Nanobody variants against a MoaF-like domain-containing protein

Target, a MoaF-like domain-containing protein from Glycomyces: MSDFAFAGKVFEIRLDNGVVFRNTYGPGGDKLRYEMIDGATEGGSGTVDLYVGEVAEGVYLVGWNEESGTAVTQVMDFNTKRITAFFSLDEDGGRTGEVHDGTFQEVI

Starting nanobody, numbered sequentially along the chain rather than by an antibody scheme: QLQLVESGGGLVQAGGSMRLSCAASGTIFIFLMGWHRQAPGKQRELVAKIVFKKIKYDDSVKGRFTISRDNTKNTVYLQMNSLKVEDTAVYYCAARIFFDNEKEYWGQGTQVTVSS

The predicted pose of the binder on its target:
Amino acid sequence: MSDFAFAGKVFEIRLDNGVVFRNTYGPGGDKLRYEMIDGATEGGSGTVDLYVGEVAEGVYLVGWNEESGTAVTQVMDFNTKRITAFFSLDEDGGRTGEVHDGTFQEVI
Amino acid sequence: QLQLVESGGGLVQAGGSMRLSCAASGTIFIFLMGWHRQAPGKQRELVAKIVFKKIKYDDSVKGRFTISRDNTKNTVYLQMNSLKVEDTAVYYCAARIFFDNEKEYWGQGTQVTVSS
């Protein structure tokens, strides 16, 4: 099992746009299954390979690529339980993106 | 399910103006909202779209149509000015969401008829 604070655990992530995800992290800290769990809305899900770096004590840069060409980069701060996510995608031959802030909480 | 509901269509004289609205139901991660149109006997074509903060217009409507999105709602608007008979079509709202293989959703369409 990885020493990453998120390895082998499940979190709910609530973003500043009201979107809620359930993120299940593999025991090696290198895989993520995410699900949108906002009950009135059928949302997306997926399983992705993670690129991880610990950038400060308890603070992780966590990134992945979607097959669509969308890329997600997150900073998870376990000291404050805050997350910042950058979503990047290609549209019409150009790149665009957006940053969202949120919180996360472990699910037991 | 995400559902898109258009409103605001109808009959208008050439040179006139009309505003279309499209509301998305539910809380969902929509990265693209936009408008397409289909004239009789033609294929559906893009009119305007918003992808995050980036806006794109078809050349035939640039300067006459304005797309906007309410930051507090999943609602997109199309302000259509200086309307031409050639703008006559069924206008469809479209949205794409993150993470569900970027699934695309369409409204039922609203008729815009421009008379000379």

All structures and binding outcomes described here were computed, and none was measured.

Variant 1. Arg96→Lys changed a residue in the binder's CDR3 that only grazed target Glu91. The calculation favored the variant over the starting design, and it became the current lead. Lys96 formed a salt bridge with Glu91, and binder Leu32 came to rest against the same glutamate. Both side chains are positive, so the gain probably came from geometry, with the shorter lysine placing its charge better.

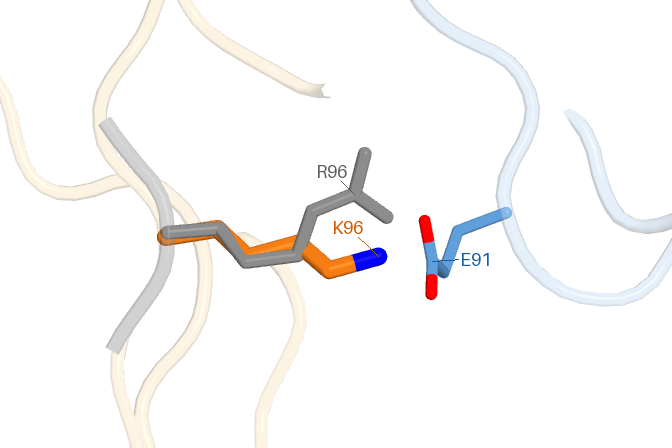
Arg96→Lys beside target Glu91, with the old side chain in gray, the new one in orange and the target in blue. These views use one predicted model apiece and draw its polar contacts as dashes; the text follows the consensus of the predictions, so the two can differ.

Variant 2. Phe29→Leu in CDR1 was combined with Phe98→Ile and Phe99→Val in CDR3. On the target, the first ring had contacted Val19, Phe87 and His100; the second Thr70, Phe87 and Leu89; and the third Phe21, Tyr34, Trp64, Glu66, Val72 and Phe87. The combination was strongly disfavored and was dropped. No reliable bound structure emerged. Shrinking three rings around target Phe87 probably removed too much hydrophobic surface, although the loss could not be assigned to any one change.

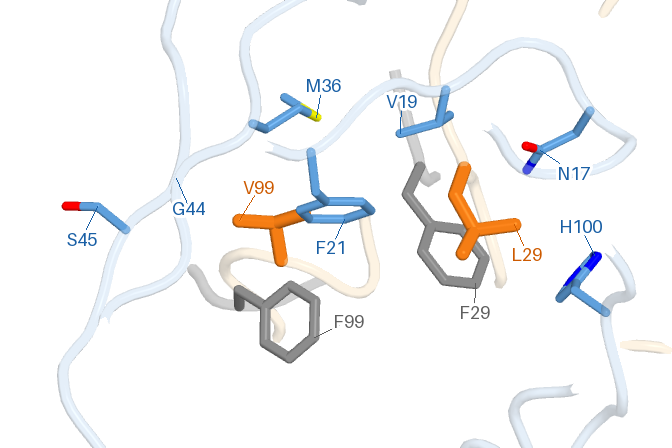
Phe99→Val and Phe29→Leu, with target residues including Val19, Phe21, Met36 and His100.

Variant 3. Leu32→Asn put a polar amide in CDR1, where leucine had leaned on target Glu91. The calculation disfavored it, and leucine stayed. Asn32 hydrogen-bonded to Glu91 and binder Lys54 met target Thr96, but binder Thr27 left target Gly18 and binder Asn101 lost its hydrogen bond to target Thr70. The new bond may not have repaid the lost packing and the cost of taking an amide out of water.

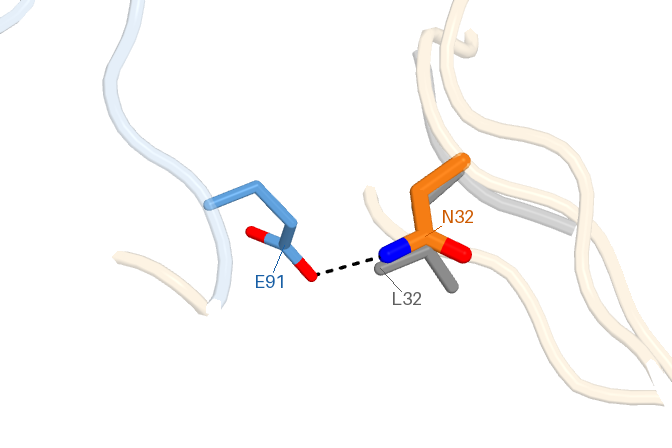
Leu32→Asn next to target Glu91.

Variant 4. Phe29→Tyr added a hydroxyl to the CDR1 ring that lay against target Val19, Phe87 and His100. This was heavily disfavored, leaving the current lead in place. The binder could no longer be positioned with confidence, so there were no new contacts to interpret. A plausible reading is that the ring occupied a snug, largely nonpolar site with neither room nor a well-placed partner for a hydroxyl.

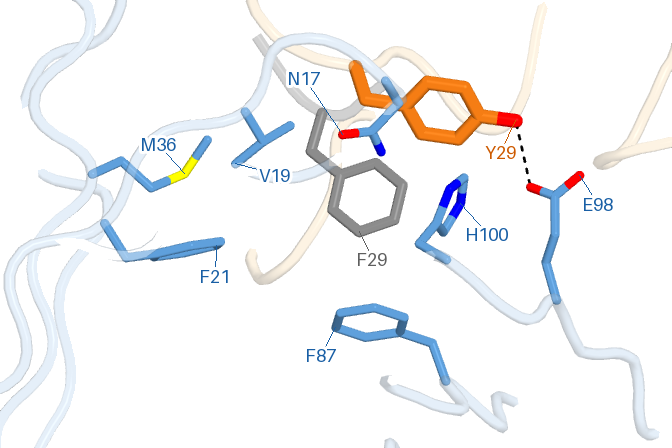
Phe29→Tyr among target residues including Val19, Phe21, Phe87 and His100.

Variant 5. Lys54→Thr shortened a CDR2 side chain that had brushed target Gly94, Arg95 and Thr96. The calculation showed no real preference, and lysine was retained. Thr54 made a hydrogen bond to target Thr96, which binder Val51 now also touched, while the bond between binder Asn101 and target Thr70 disappeared. These gains and losses may have roughly cancelled.

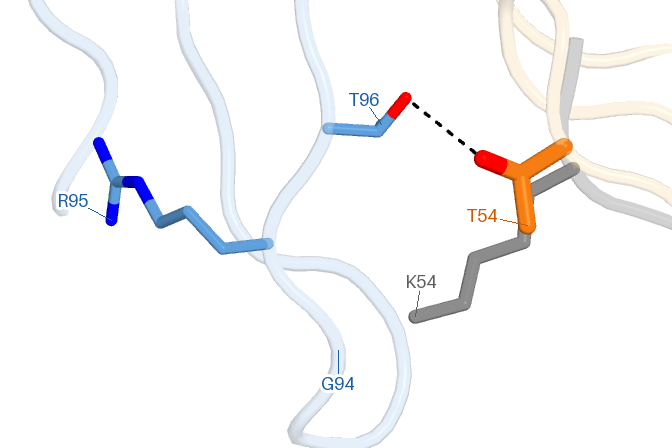
Lys54→Thr alongside target Gly94, Arg95 and Thr96.

Variant 6. Ile28→Tyr introduced an aromatic ring in CDR1, where isoleucine had made only glancing contact with target Val19, Asp38 and Thr41. The change was favored and joined Lys96 in the current lead. Tyr28 settled against target Gly39, and binder Phe98 gained contact with target Ser88. Glycine leaves its backbone accessible, and a broad, flat ring probably covered this loop better than a short, branched side chain could.

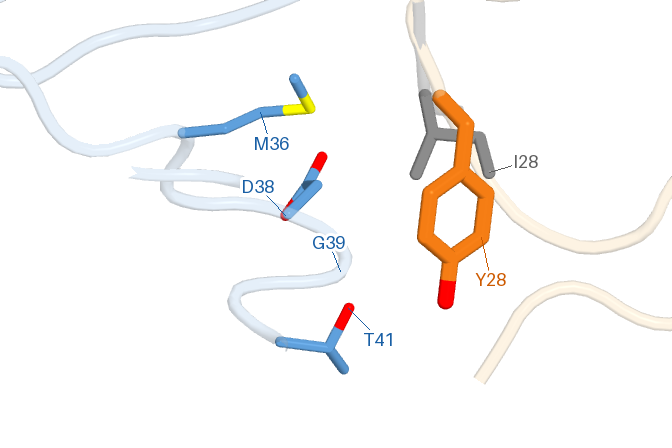
Ile28→Tyr near target Met36, Asp38, Gly39 and Thr41.

Variant 7. Asp100→Arg reversed the charge of a CDR3 residue resting on target Gly43. The result was about level with the current lead, which kept aspartate. Arg100 hydrogen-bonded to the backbone of target Glu42 and lay against Gly44, while binder Phe98 lost contact with target Ser88. Since opposite charges fared alike, charge at this position seemed to matter little.

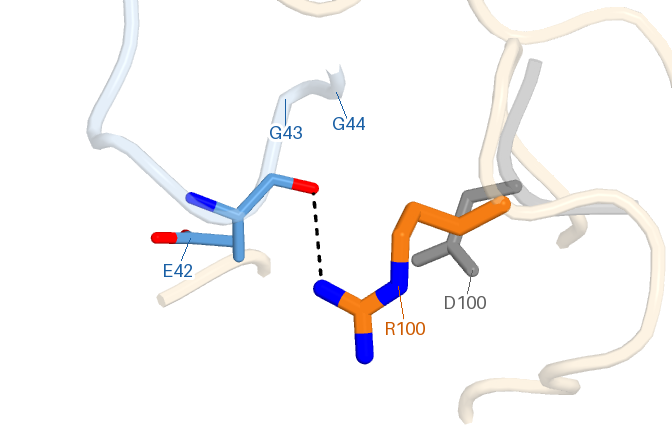
Asp100→Arg beside target Glu42, Gly43 and Gly44.

Variant 8. Phe99→Val, this time alone, removed the CDR3 ring that contacted target Phe21, Tyr34, Trp64, Glu66, Val72 and Phe87. It was neither favored nor disfavored, and was not carried forward. Val99 reached just Tyr34 and Gly44 on the target. Binder Phe29 and Phe98 both picked up target Phe21, although the former lost target Val19 and the latter target Val72 and Ser88. Binder Tyr28 also met target Ala40. The other rings apparently compensated, making Phe99 more dispensable than its contacts suggested.

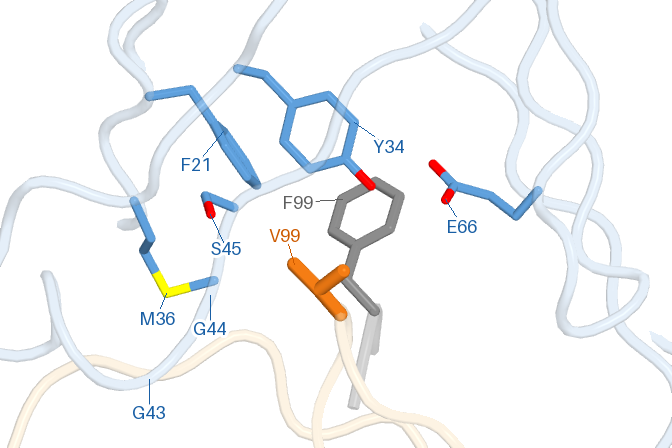
Phe99→Val with target residues including Phe21, Tyr34, Gly44 and Glu66.

Variant 9. Tyr28→Ser exchanged the CDR1 ring lying on target Gly39 for a small polar side chain. The calculation disfavored this by a wide margin, so tyrosine remained. Ser28 scarcely reached target Val19 and Asp38, and binder Thr27, Phe98 and Phe99 lost their respective contacts with target Gly18, Ser88 and Trp64. A hydroxyl alone was evidently no substitute for the ring, whose bulk may have helped seat both CDR1 and CDR3.

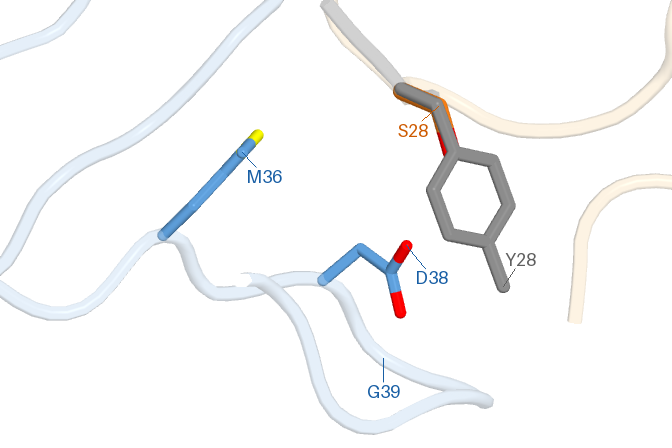
Tyr28→Ser near target Met36, Asp38 and Gly39.

Variant 10. Ile97→Leu, Phe98→Tyr and Phe99→Gly altered consecutive CDR3 residues. The isoleucine had skimmed target Met36; Phe98 had touched target Thr70, Val72, Phe87, Ser88 and Leu89; and Phe99 had covered target Phe21, Tyr34, Trp64, Glu66, Val72 and Phe87. The set was favored, and all three changes entered the current lead. Tyr98 packed against target Phe21, Met36, Glu66, Thr70 and Phe87 and hydrogen-bonded to Glu66. Leu97 had no persistent contact, Gly99 hardly touched target Gly43 and Gly44, and binder Val51 gained a backbone hydrogen bond to target Thr96. Glycine may have let Tyr98 take over part of the site vacated by Phe99, but their contributions were not separated.

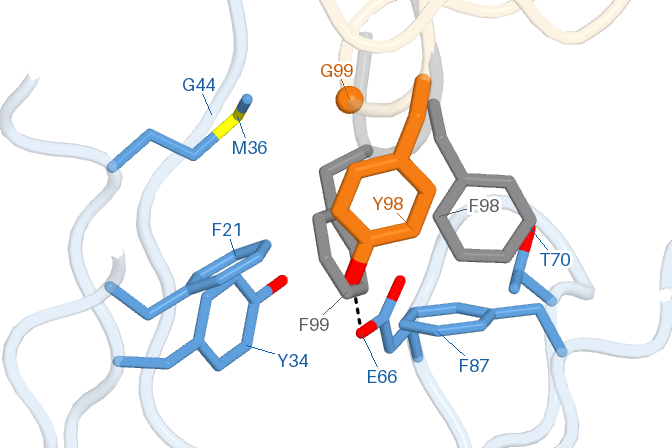
Phe98→Tyr and Phe99→Gly amid target residues including Phe21, Met36, Glu66, Thr70 and Phe87.

Variant 11. Val51→His enlarged a CDR2 residue that sat against target Glu91 and Thr96 and bonded to the latter through its backbone. The variant was sharply disfavored and was set aside. His51 contacted and hydrogen-bonded to target Thr96 and Glu98. Other contacts appeared too, including a salt bridge from binder Lys49 to target Glu91, but binder Thr27, Leu32 and Phe52 parted from target Gly18, Glu91 and Phe87, respectively. The larger, polar ring probably shifted the binder into a poorer overall fit despite its new bonds.

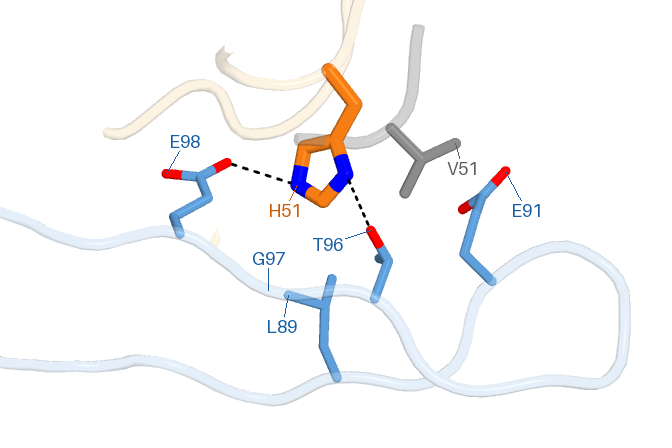
Val51→His with target Leu89, Glu91, Thr96, Gly97 and Glu98.

Variant 12. Leu97→Ile restored the starting residue at a CDR3 position with no lasting target contact. The calculation was essentially indifferent, and the current lead kept leucine. Ile97 found no steady partner either. This suggested that the gain in variant 10 had come from the changes at binder positions 98 and 99, singly or together.

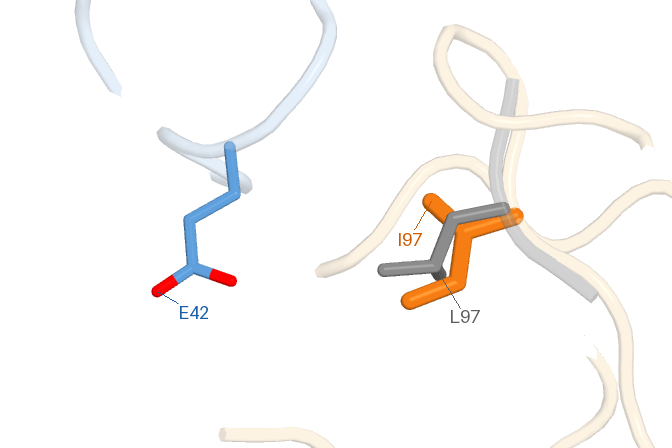
Leu97→Ile shown with target Glu42.

Variant 13. Leu32→Asp in CDR1 accompanied Gly99→Leu and Glu102→Asp in CDR3. Leu32 had rested on target Glu91, Gly99 had grazed target Gly43 and Gly44, and Glu102 had no regular partner. The calculation disfavored the trio, and none was kept. Leu99 gained packing against target Tyr34, Met36 and Gly44, while Asp102 stayed unengaged. Asp32 placed a negative charge near target Glu91, which lost its salt bridge to binder Lys96 and engaged binder Lys49 and Lys54 instead; Lys49 gave up target Asp92. Repulsion was a likely cause, though Asp32 was not tested alone.

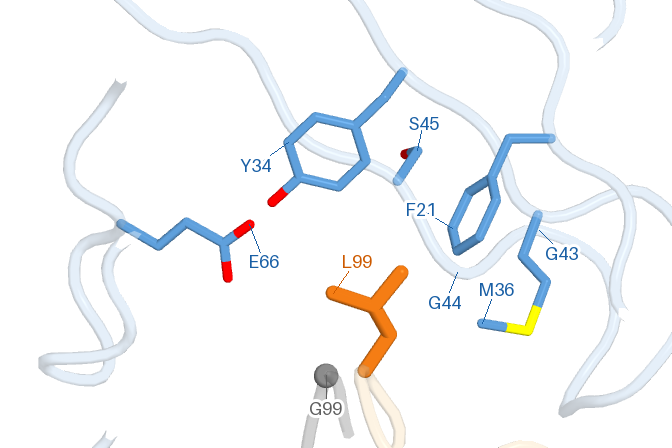
Gly99→Leu among target residues including Tyr34, Met36 and Gly44.

Variant 14. Phe29→Val in CDR1 came with Lys96→His and Tyr105→Asn in CDR3. Phe29 had contacted target Val19, Phe87 and His100, Lys96 had paired with target Glu91, and Tyr105 had no stable target contact. The variant was strongly disfavored, and the current lead stood. Its bound arrangement was too uncertain to read. Removing the ring at position 29 and trading lysine for a mostly neutral histidine could each have hurt, but the three effects could not be disentangled.

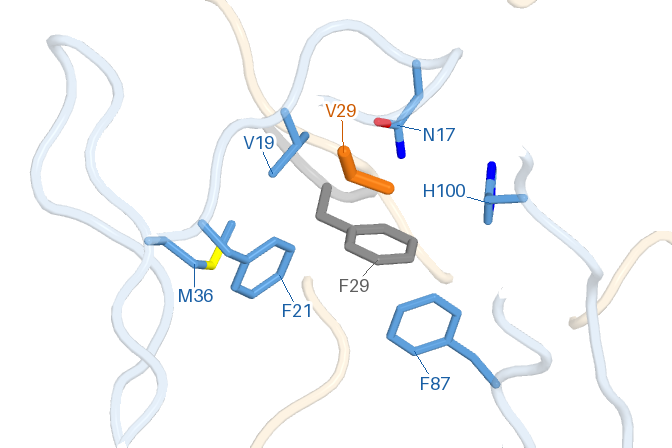
Phe29→Val laid onto the earlier design's pose, with target residues including Val19, Phe87 and His100.

Variant 15. Phe52→Met and Lys54→Glu in CDR2 were joined by Tyr105→Lys in CDR3. Phe52 had spanned target Phe87, Leu89, Thr96, Gly97 and Glu98, Lys54 had touched target Thr96, and Tyr105 had no consistent partner. This set was heavily disfavored and went no further. Met52 retained only target Leu89, Gly97 and Glu98, Glu54 barely reached target Thr96, and Lys105 remained unengaged. Despite some gains elsewhere, binder Val51 lost its backbone bond, and binder Tyr98 and Asn101 lost their hold on target Thr70. The missing ring may have been responsible, as may the added negative charge near an acidic target loop; neither was isolated.

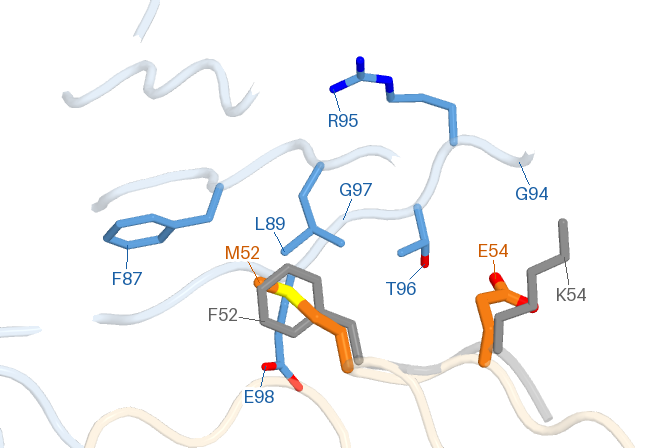
Phe52→Met and Lys54→Glu, with target Phe87, Leu89 and Gly94 through Glu98.

Variant 16. Thr27→Phe placed a large ring in CDR1, where threonine had nestled against target Gly18. It was disfavored by the calculation, and threonine was kept. Phe27 made only faint contact with target Asn17, Val19, Gly39 and Ala40, although binder Asn101 added a hydrogen bond to target Ser68. The ring seemed too large for the threonine's spot and found no comparable surface nearby.

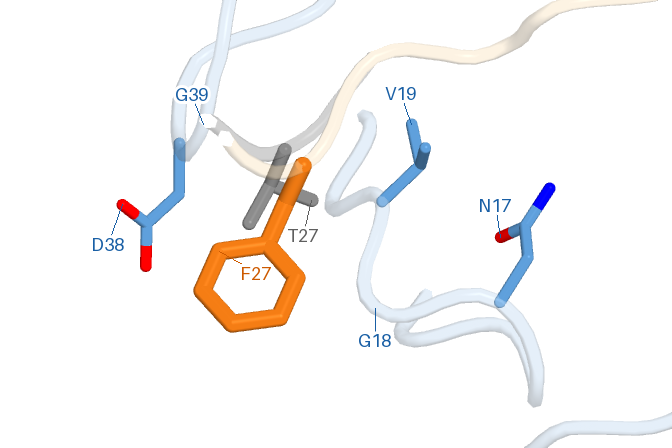
Thr27→Phe near target Asn17, Gly18, Val19, Asp38 and Gly39.

Variant 17. Tyr28→Ile in CDR1 and Tyr98→Phe in CDR3 restored two starting residues, alongside Glu104→Ile in CDR3. In the current lead, Tyr28 lay on target Ala40, Tyr98 contacted target Phe21, Met36, Thr70 and Phe87 and bonded to Glu66, and Glu104 had no steady contact. The calculation disfavored the combination, which was not adopted. Ile28 only skimmed target Val19 and Met36, and Ile104 found no partner. Phe98 remained well packed but lacked the bond to target Glu66, and binder Val51 lost its backbone bond. Giving up the ring at position 28 probably contributed, in line with variant 6, so the value of the Tyr98 hydroxyl remained uncertain.

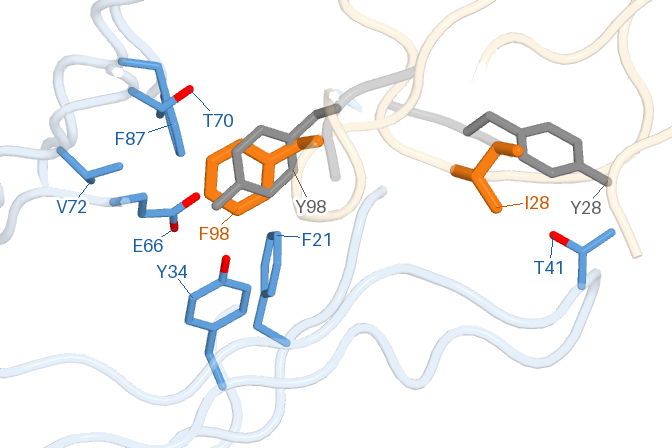
Tyr98→Phe and Tyr28→Ile, with target residues including Phe21, Thr41, Glu66 and Phe87.

The best design overall was variant 10, which the calculation strongly favored over the start and whose interface was predicted with confidence. It carried Ile28→Tyr, Arg96→Lys, Ile97→Leu, Phe98→Tyr and Phe99→Gly.

Final sequence: QLQLVESGGGLVQAGGSMRLSCAASGTYFIFLMGWHRQAPGKQRELVAKIVFKKIKYDDSVKGRFTISRDNTKNTVYLQMNSLKVEDTAVYYCAAKLYGDNEKEYWGQGTQVTVSS

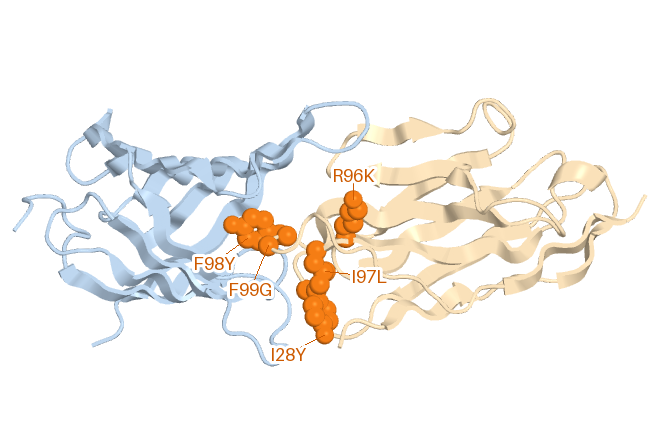
The whole final complex, with the target in pale blue, the binder in pale orange and side chains that differ from the start as orange spheres.

Against this target, the predictions favored aromatic rings from all three binder loops gathered around target Phe87. Binder Phe29 also covered target Val19 and His100, binder Phe52 lay across target Leu89 and Thr96 through Glu98, and binder Tyr98 reached target Phe21, Met36 and Glu66, with a glycine next to it at position 99. A further ring, binder Tyr28, was preferred against the target loop at Gly39 and Ala40. Support was most direct for positions 28 and 29, since 52 and 98 were only changed in combinations.

At the target's acidic Glu91 and Asp92, the predictions favored positive charge beside nonpolar packing: binder Lys96 and Lys49 supplied the salt bridges, flanked by Leu32 and Val51. Binder positions 54, 97, 99 and 100 each tolerated a substitution. The calculation argued against a hydroxyl on the ring at binder position 29, a small residue at 28, bulky rings at 27 or 51, and polar or probably acidic residues at 32. New hydrogen bonds did not improve predicted binding when the surrounding packing suffered.